The target was a MarR family transcriptional regulator from Alphaproteobacteria, with this sequence: MSDQAEKKPETATGADPASGSDLAQDEKYVLDDQIGYLLRKAYQRNAVLFSEKVQDLTPTQFAVMARLTELSSVSQNQLGRTVGLDVATTKGVIDRLLARGLVQTAPSPSDRRRQLISLTEEGWQFFMQKAQLGLEVSEDTLAPLTQSEKRNLLRILRKLQ

The starting design was an 84-residue minibinder: PTEEEKEMKRKLVDIALKLKEIVRKGKGLSGEEKKEAFKALLRILVVINQLRFEEALRRLREVAEKFDPEDRKKAEEFMERKLQ

Predicted structure:
């Protein structure tokens, strides 16, 4: 369903708007050309491939752990913001990772009233085991694309953040 | 990627995972040193997946050079066997 709608208009024949079969491809109002739909389909492709390859983490749990490898330690609220999660979802994910012994809390050295989240040694080992699988999911998700298209897609998506 | 590139990728990933295990069990590494080694190995996985094999191998050797002599020998022997 990855219809890369052709952008060139065909010569218009003065067709009545009620005669949809006479419309040029780029003049039709179709769901398949809507960016929101296309993004949802691409996300679903990635989500399916993730679930097939990474059994012991949800994508959200994976993202939280990956961010912790980058940030080392961070408040719960900052962690949620950096992975695009609301407060309740962030708390739920962190609680499940705490219960598994993959993350830990400690008071901030600069403000002992603040609690910081970080990976445990077991969490680092567990994530290291999953990291290559995450990269393979990205490769599989992007497999239909040429190398140039992959670079362009990532560049473009970053502009939309 | 070509079949040769897929094979080299598998070999280098295997080496990175072996080094991860050596870091986990490493006797002379502090918790902070282990974390830095893991971060380096994560970056190497990215380099491998970019098909930058010479750079990945260079960085794998750099990680191994920081191991105690016994672990370094173990890592270097594993790499040699994998890359024959």
């Amino acid at each position: 369903m990855s219809d890369q709608a052709e952008k060139k208009p065909e010569t218009a024949t003065g067709a009545d708007p009620a005669s949809g079969s006479d419309l040029a491809q780029d003049e039709k109002y179709v769901l398949d050309d809507q960016i929101g739909y296309l993004l949802r389909k691409a996300y679903q492709r990635n989500a399916v491939l993730f679930s097939e390859k990474v059994q012991d983490l949800t994508p959200t749990q994976f993202a939280v752990m990956a961010r912790l490898t980058e940030l080392s330690s961070v408040s719960q609220n900052q962690l949620g913001r950096t992975v695009g999660l609301d407060v309740a979802t962030t708390k739920g994910v962190i609680d499940r990772l705490l219960a598994r012994g993959l993350v830990q809390t400690a008071p901030s050295p600069s403000d002992r009233r603040r609690q910081l989240i970080s990976l445990t040694e077991e969490g680092w080992q567990f994530f290291m085991q999953k990291a290559q699988l995450g990269l393979e999911v990205s490769e599989d998700t992007l497999a239909p694309l040429t190398q140039s298209e992959k670079r362009n897609l990532l560049r473009i998506l970053r502009k939309l953040q | 990627p070509t079949e040769e590139e897929k094979e080299m990728k598998r070999k280098l990933v295997d080496i990175a995972l072996k080094l991860k295990e050596i870091v986990r069990k490493g006797k002379g590494l502090s918790g902070e040193e282990k974390k830095e080694a893991f971060k380096a190995l994560l970056r190497i996985l990215v380099v491998i997946n970019q098909l930058r094999f010479e750079e990945a191998l260079r960085r794998l050797r750099e990680v191994a050079e920081k191991f105690d002599p016994e672990d370094r020998k173990k890592a270097e022997e594993f790499m040699e066997r994998k890359l024959q």

The site was a helical surface of the target, made up of Thr69 and a stretch from Glu121 to Glu139 in which Trp124, Phe127, Met128 and Leu135 lay among polar glutamines. The binder met it with its first two helices. From the first, Lys9 paired with target Glu139, while Val13, Lys20 and Arg24 faced the glutamines. From the second, Lys34 paired with target Glu121; Lys35, Phe38, Lys39 and Leu42 covered the area around target Trp124 and Met128; and Asn49 reached target Gln132 and Leu135. All structures and binding outcomes here were predicted from modeled complexes, and none was measured.

Trial 1 combined Pro1Asn, Val13Ser, Lys39Tyr and Leu41Tyr, which sharply lowered predicted affinity relative to the starting design. Binder Val13 had rested against target Gln132 and Lys39 against target Trp124, whereas Pro1 and Leu41 had only grazed the target. The variant could not be placed reliably, so the loss could not be traced to any one edit.

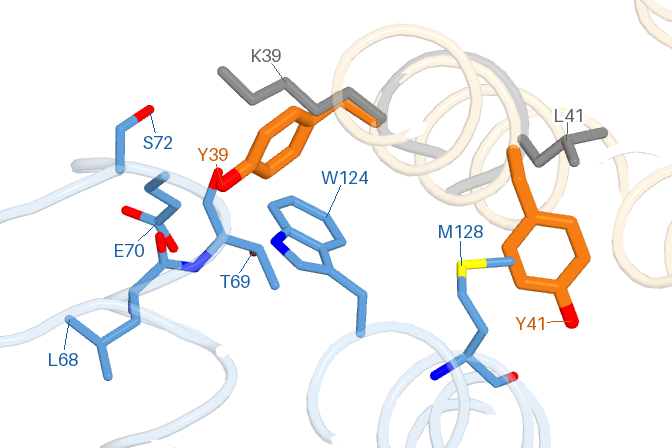
Lys39Tyr and Leu41Tyr, overlaid on the earlier pose near target Thr69, Trp124 and Met128, with old side chains gray, new ones orange and target residues blue. Here and below, any dashes link polar atoms that lie close in one sampled model; the description keeps to bonds found in a majority of the models.

Trial 2 tried Leu41Phe, with no real departure from the starting design in predicted affinity. Like the leucine, the ring only brushed target Met128, so the added bulk apparently found little to cover. Elsewhere, binder Lys20 lost its hydrogen bond to target Gln129, and Lys34 its salt bridge to target Glu121. The edit was not kept.

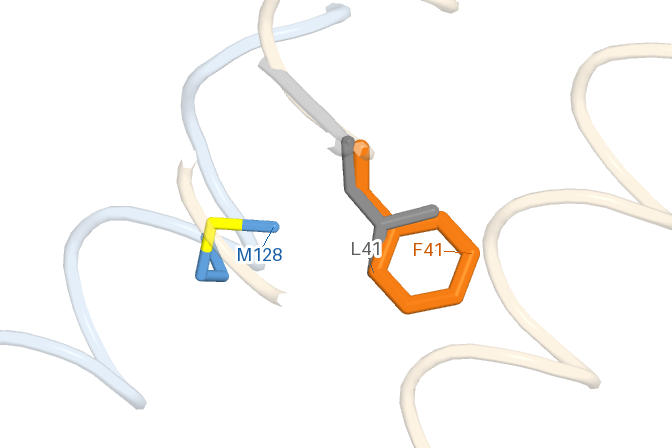
Leu41Phe beside target Met128.

In trial 3, Lys20Ile seemed to help predicted binding greatly. On the binder's first helix, the lysine had hydrogen-bonded to target Gln125 and Gln129 while lying against Met128. Isoleucine gave up those bonds and kept the methionine contact. Exposed hydrogen bonds compete with water and often contribute little, so a compact nonpolar side chain plausibly suited Met128 better than a flexible charged one. This became the best design so far.

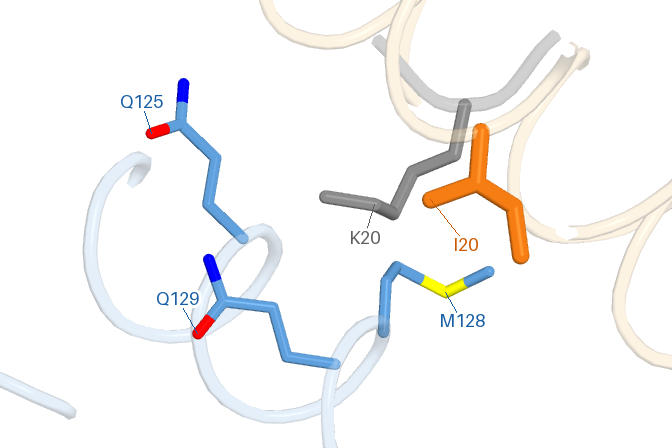
Lys20Ile with target Gln125, Met128 and Gln129.

Trial 4 grafted Lys35Arg onto the best design so far and left its predicted grip essentially unchanged. Both long, positive side chains lay against target Trp124, which suggested that either could fill this role. Binder Asn49 also picked up contact with target Leu135, but Lys35 was retained.

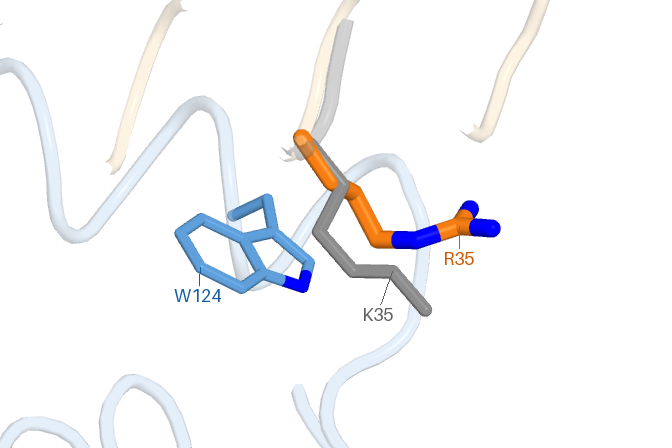
Lys35Arg beside target Trp124.

The binder with Lys39Tyr, in trial 5, was expected to bind much less avidly than the best design so far. The lysine on the second helix had lain against target Trp124, whereas tyrosine made only glancing contact with Trp124 and Thr69. The rigid ring probably could not follow the tryptophan surface as a flexible chain could. The edit was dropped, and it may have contributed to the loss in trial 1.

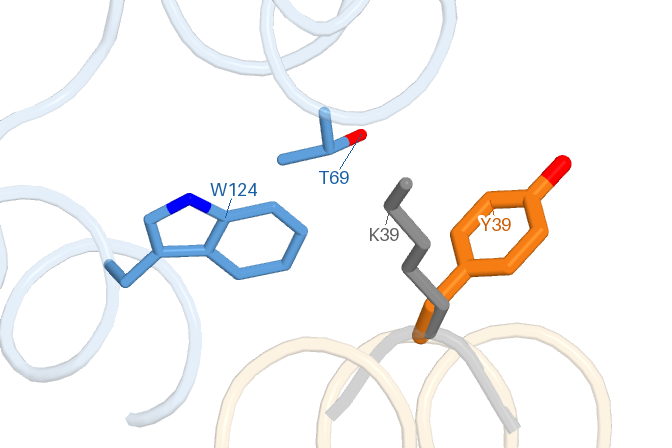
Lys39Tyr with target Thr69 and Trp124.

In trial 6, Leu42Tyr kept predicted affinity about level with the best design so far. The binder's leucine had sat against target Thr69, Phe127 and Met128. Tyrosine left Thr69, kept the other partners and reached target Ala66, Ala131 and Leu135. Binder Val46 also settled against target Leu135, and Asn49 gained a hydrogen bond to target Gln132. The patch seemed to have room for a ring, but the wider footprint brought no clear benefit, and Leu42 stayed.

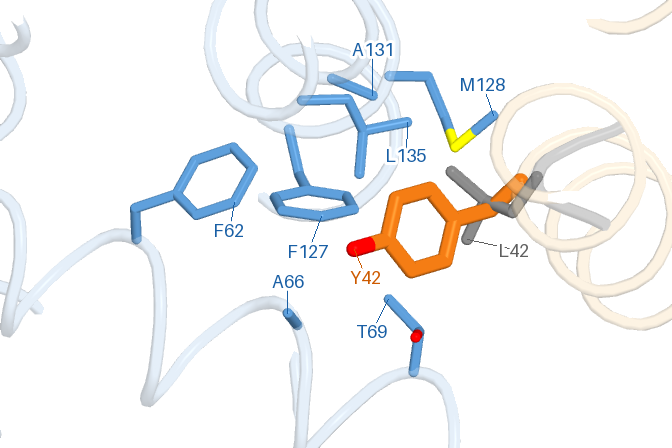
Leu42Tyr among target Ala66, Thr69, Phe127, Met128, Ala131 and Leu135.

Trial 7 paired Val13Ser with Phe38Gln, and predicted affinity declined steeply from the best design so far. Glutamine still met target Trp124 and Met128, as the phenylalanine had. Serine nearly lost the valine's contact with target Gln132, although binder Leu17 now leaned on that residue. Weaker packing at position 13 was a possible cause, but the edits were not separated, and neither was kept.

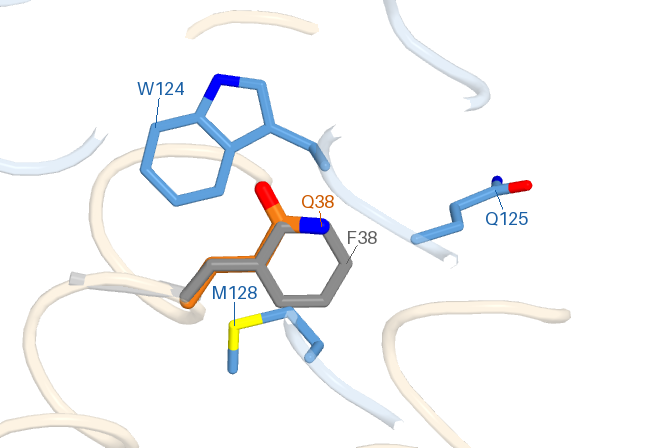
Phe38Gln with target Trp124, Gln125 and Met128.

In trial 8, Lys9Glu, Leu42Gln, Leu45Ile and Val46Ile together seemed to hurt predicted binding badly. The model gave no dependable placement, so only the old contacts offered clues. Lys9Glu put a negative charge where the binder had paired with target Glu139, and Leu42Gln put an amide where it had met target Phe127 and Met128. The isoleucines reshaped positions beside target Gln132 and Leu135. Any of these could have mattered, and all were discarded.

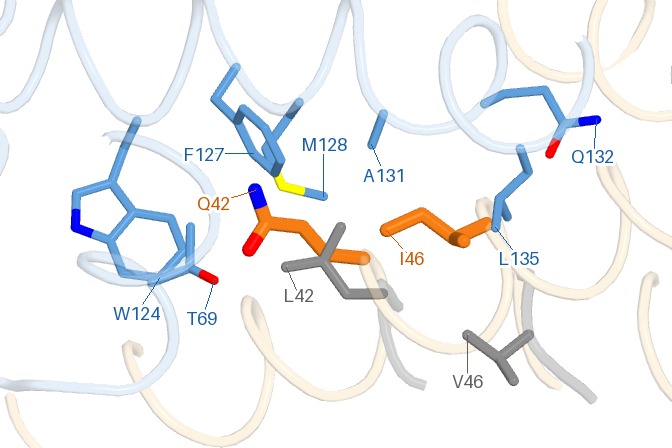
Leu42Gln and Val46Ile, overlaid on the earlier pose near target Phe127, Met128, Gln132 and Leu135.

Trial 9 grafted on Val13Ala, Leu17Ile, Lys35Ile and Lys39Arg, greatly loosening the predicted grip. Binder positions 35 and 39 both stayed against target Trp124. Arg39 added hydrogen bonds to target Ser72 and the backbone of Thr69, and binder Arg24 formed one to target Gln125. However, binder positions 13, 17 and 45 all lost touch with target Gln132. The new bonds apparently could not offset the packing lost there, and the set was not kept.

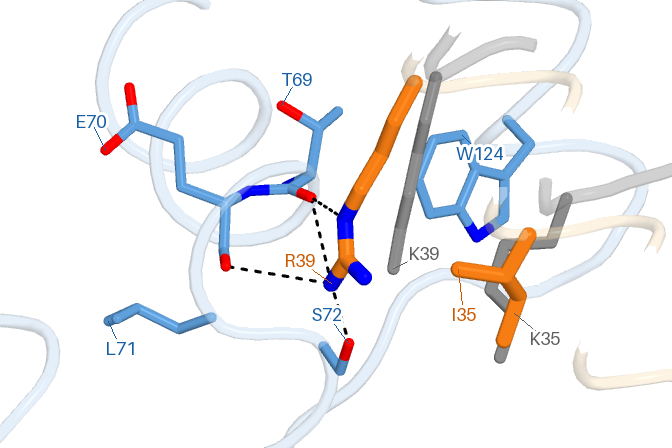
Lys39Arg and Lys35Ile near target Thr69, Ser72 and Trp124.

With Lys9Ala alone, in trial 10, the binder was expected to bind far less avidly than the best design so far. Alanine could not replace the lysine's salt bridge to target Glu139, and no convincing bound arrangement emerged. This suggested that the charge pair anchored one end of the interface, and that its loss might have been enough to explain trial 8. Lys9 was retained.

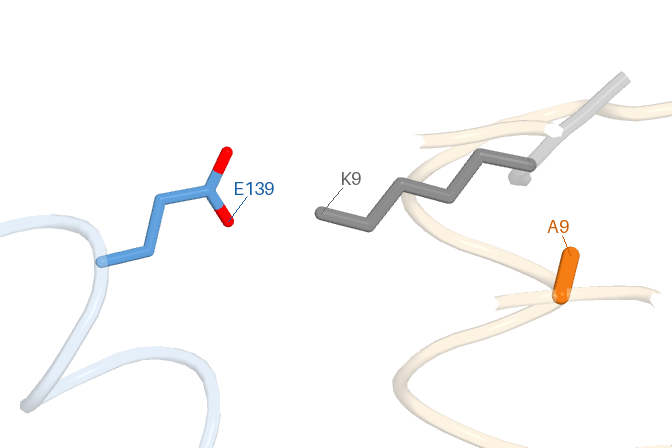
Lys9Ala, overlaid on the earlier pose beside target Glu139.

In trial 11, Val13Thr with Lys39Glu lowered predicted affinity relative to the best design so far. Threonine kept the valine's contact with target Gln132, and glutamate kept the lysine's with target Trp124, so the contacts did not explain the drop. Added polarity at 13 or a negative charge beside the tryptophan ring could have been responsible. Both edits were set aside.

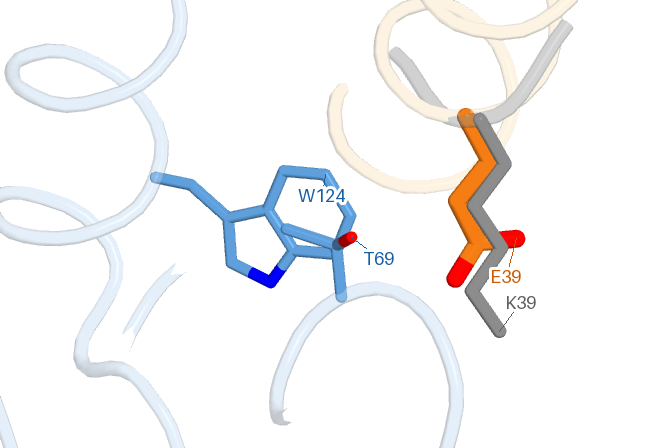
Lys39Glu with target Thr69 and Trp124.

Trial 12 tested Lys9Arg and brought a decline in predicted affinity from the best design so far. The salt bridge to target Glu139 survived, leaving no obvious cause. Since alanine had cost more, the positive charge seemed to matter, with lysine's reach or slimmer tip perhaps fitting better. Lys9 again stayed.

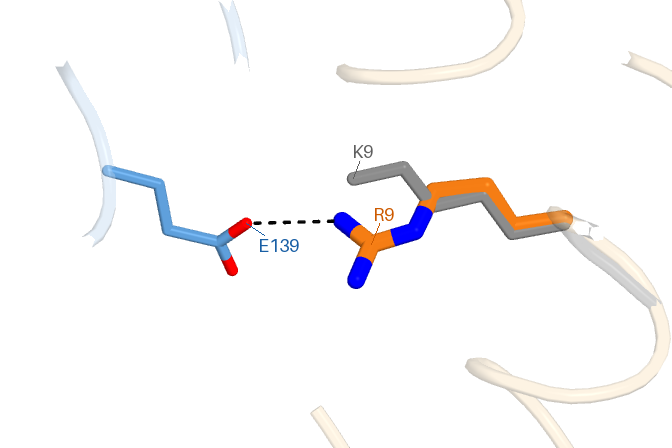
Lys9Arg beside target Glu139, with the old binder overlaid on the new pose.

In trial 13, Leu17Met seemed to help predicted binding. On the binder's first helix, leucine had only skimmed target Gln132, while methionine settled against Gln129. Binder Asn49 also regained its hydrogen bond to target Gln132 and its contact with Leu135. The longer, unbranched side chain probably reached a surface that leucine could not. The edit joined Ile20 in the best design so far.

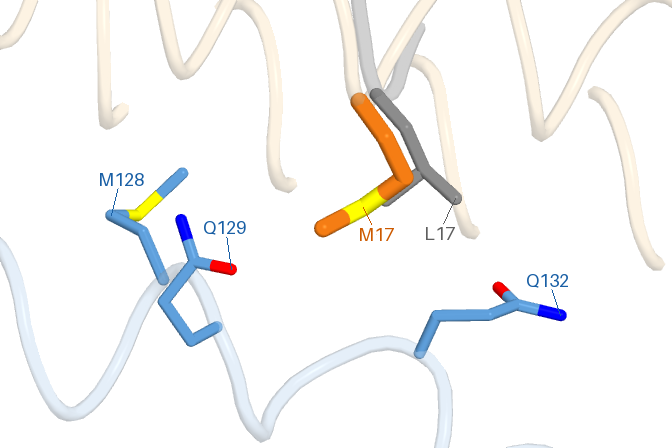
Leu17Met with target Met128, Gln129 and Gln132.

Trial 14 grafted Phe38Asn and Lys74Glu onto that design and improved its predicted grip. Asparagine kept the phenylalanine's contacts with target Trp124 and Met128 but not with Gln125. Position 74, on the binder's fourth helix, made no lasting target contact before or after. The contacts did not account for the gain, and neither edit could be credited alone, but an aromatic ring at 38 appeared dispensable. Both were carried forward.

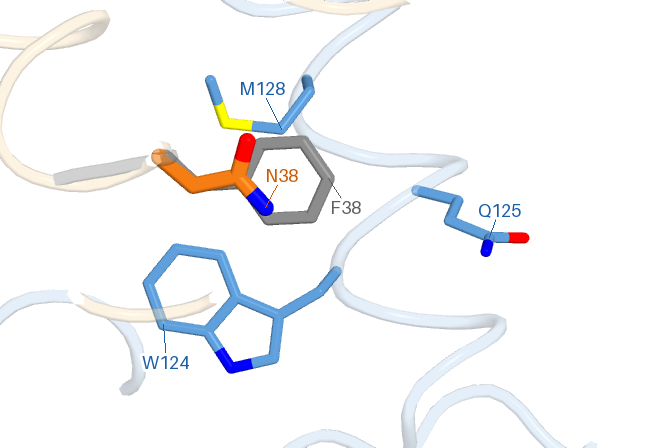
Phe38Asn with target Trp124, Gln125 and Met128.

The binder with Asn49Ala, in trial 15, was expected to bind about as avidly as the best design so far. Alanine gave up the hydrogen bond to target Gln132 and the contact with Leu135, and merely brushed Glu139. Those interactions at the end of the second helix therefore seemed to contribute little. Asn49 was left in place.

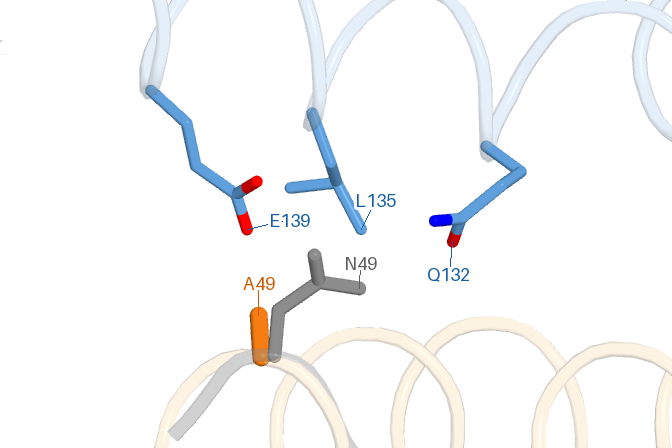
Asn49Ala with target Gln132, Leu135 and Glu139.

In trial 16, Arg72Leu held predicted affinity near that of the best design so far. Neither residue engaged the target from this position on the binder's fourth helix, which fitted the lack of effect. The edit was not adopted here.

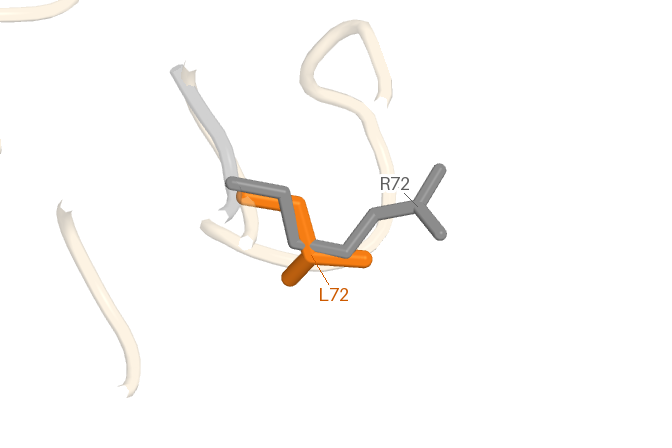
Arg72Leu, with no target residue near enough to be drawn.

Trial 17 combined Leu42Tyr with Asn49Gln, and predicted affinity fell far below the best design so far. With no trustworthy placement, the fate of the old contacts, from target Thr69 through Met128 to Leu135, was unclear. Tyr42 had been tolerated in trial 6, and position 49 had accepted alanine. The longer glutamine, the pairing of larger residues, or the edits adopted since trial 6 could have made the difference. Neither edit was kept.

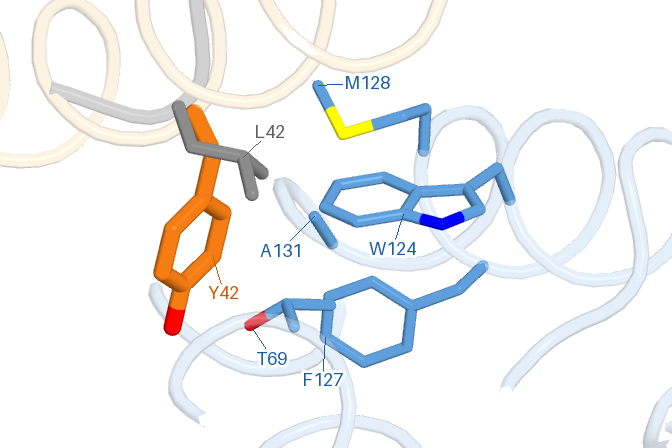
Leu42Tyr with target Thr69, Trp124, Phe127, Met128 and Ala131.

In trial 18, Arg24Gly, Arg52Glu, Arg72Leu and Lys73Arg together seemed to help predicted binding. Binder Arg24 had rested on target Gln125, which glycine hardly reached. Position 52, in a loop, and positions 72 and 73 stayed clear of the target, and Arg72Leu alone had made little difference. The contacts did not explain the gain, which may have reflected the binder's reduced positive charge or a shift in its conformation. All four edits were kept.

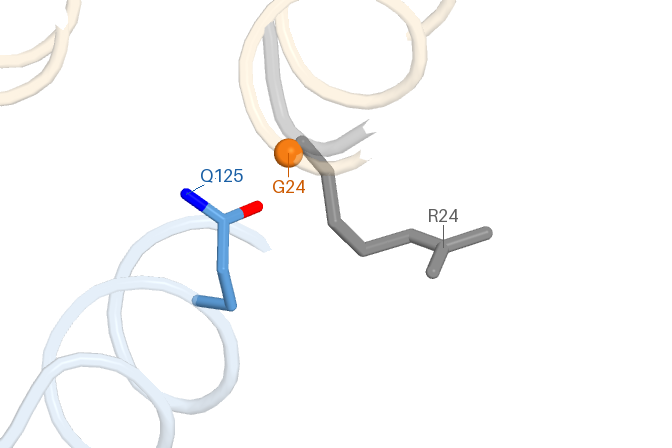
Arg24Gly beside target Gln125.

That variant was the best overall, with a confidently modeled interface and much stronger predicted binding than the starting design. It carried Leu17Met, Lys20Ile, Arg24Gly, Phe38Asn, Arg52Glu, Arg72Leu, Lys73Arg and Lys74Glu: PTEEEKEMKRKLVDIAMKLIEIVGKGKGLSGEEKKEANKALLRILVVINQLEFEEALRRLREVAEKFDPEDLREAEEFMERKLQ

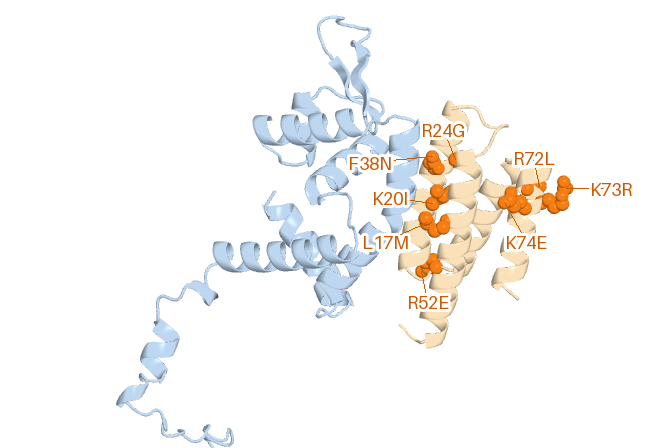
The whole final complex, with the target pale blue, the binder pale orange and side chains that differ from the start as orange spheres.

For this target, the predictions favored close packing along its helical face, with lysines at either end. The clearest gains came from a compact nonpolar residue at binder position 20, against target Met128, and a flexible one at 17, against target Gln129. Lys9 opposite target Glu139 outperformed both alanine and arginine, and Lys39 on target Trp124 outperformed tyrosine. At the far end from Lys9, Lys34 paired with target Glu121, although it was never edited.

Val13 and Leu45 against target Gln132 looked worth preserving, as did Leu42 against target Phe127 and Met128. Every variant with a smaller or more polar residue at 13 fared worse, though always alongside other edits. There was more freedom at binder position 35, which accepted arginine, at 49, which accepted alanine, and at 38, where asparagine served in the best design. The predictions argued against removing the charge at 9, placing tyrosine at 39 or enlarging 42 and 49 together, and they gave little reason to trade packing for extra hydrogen bonds.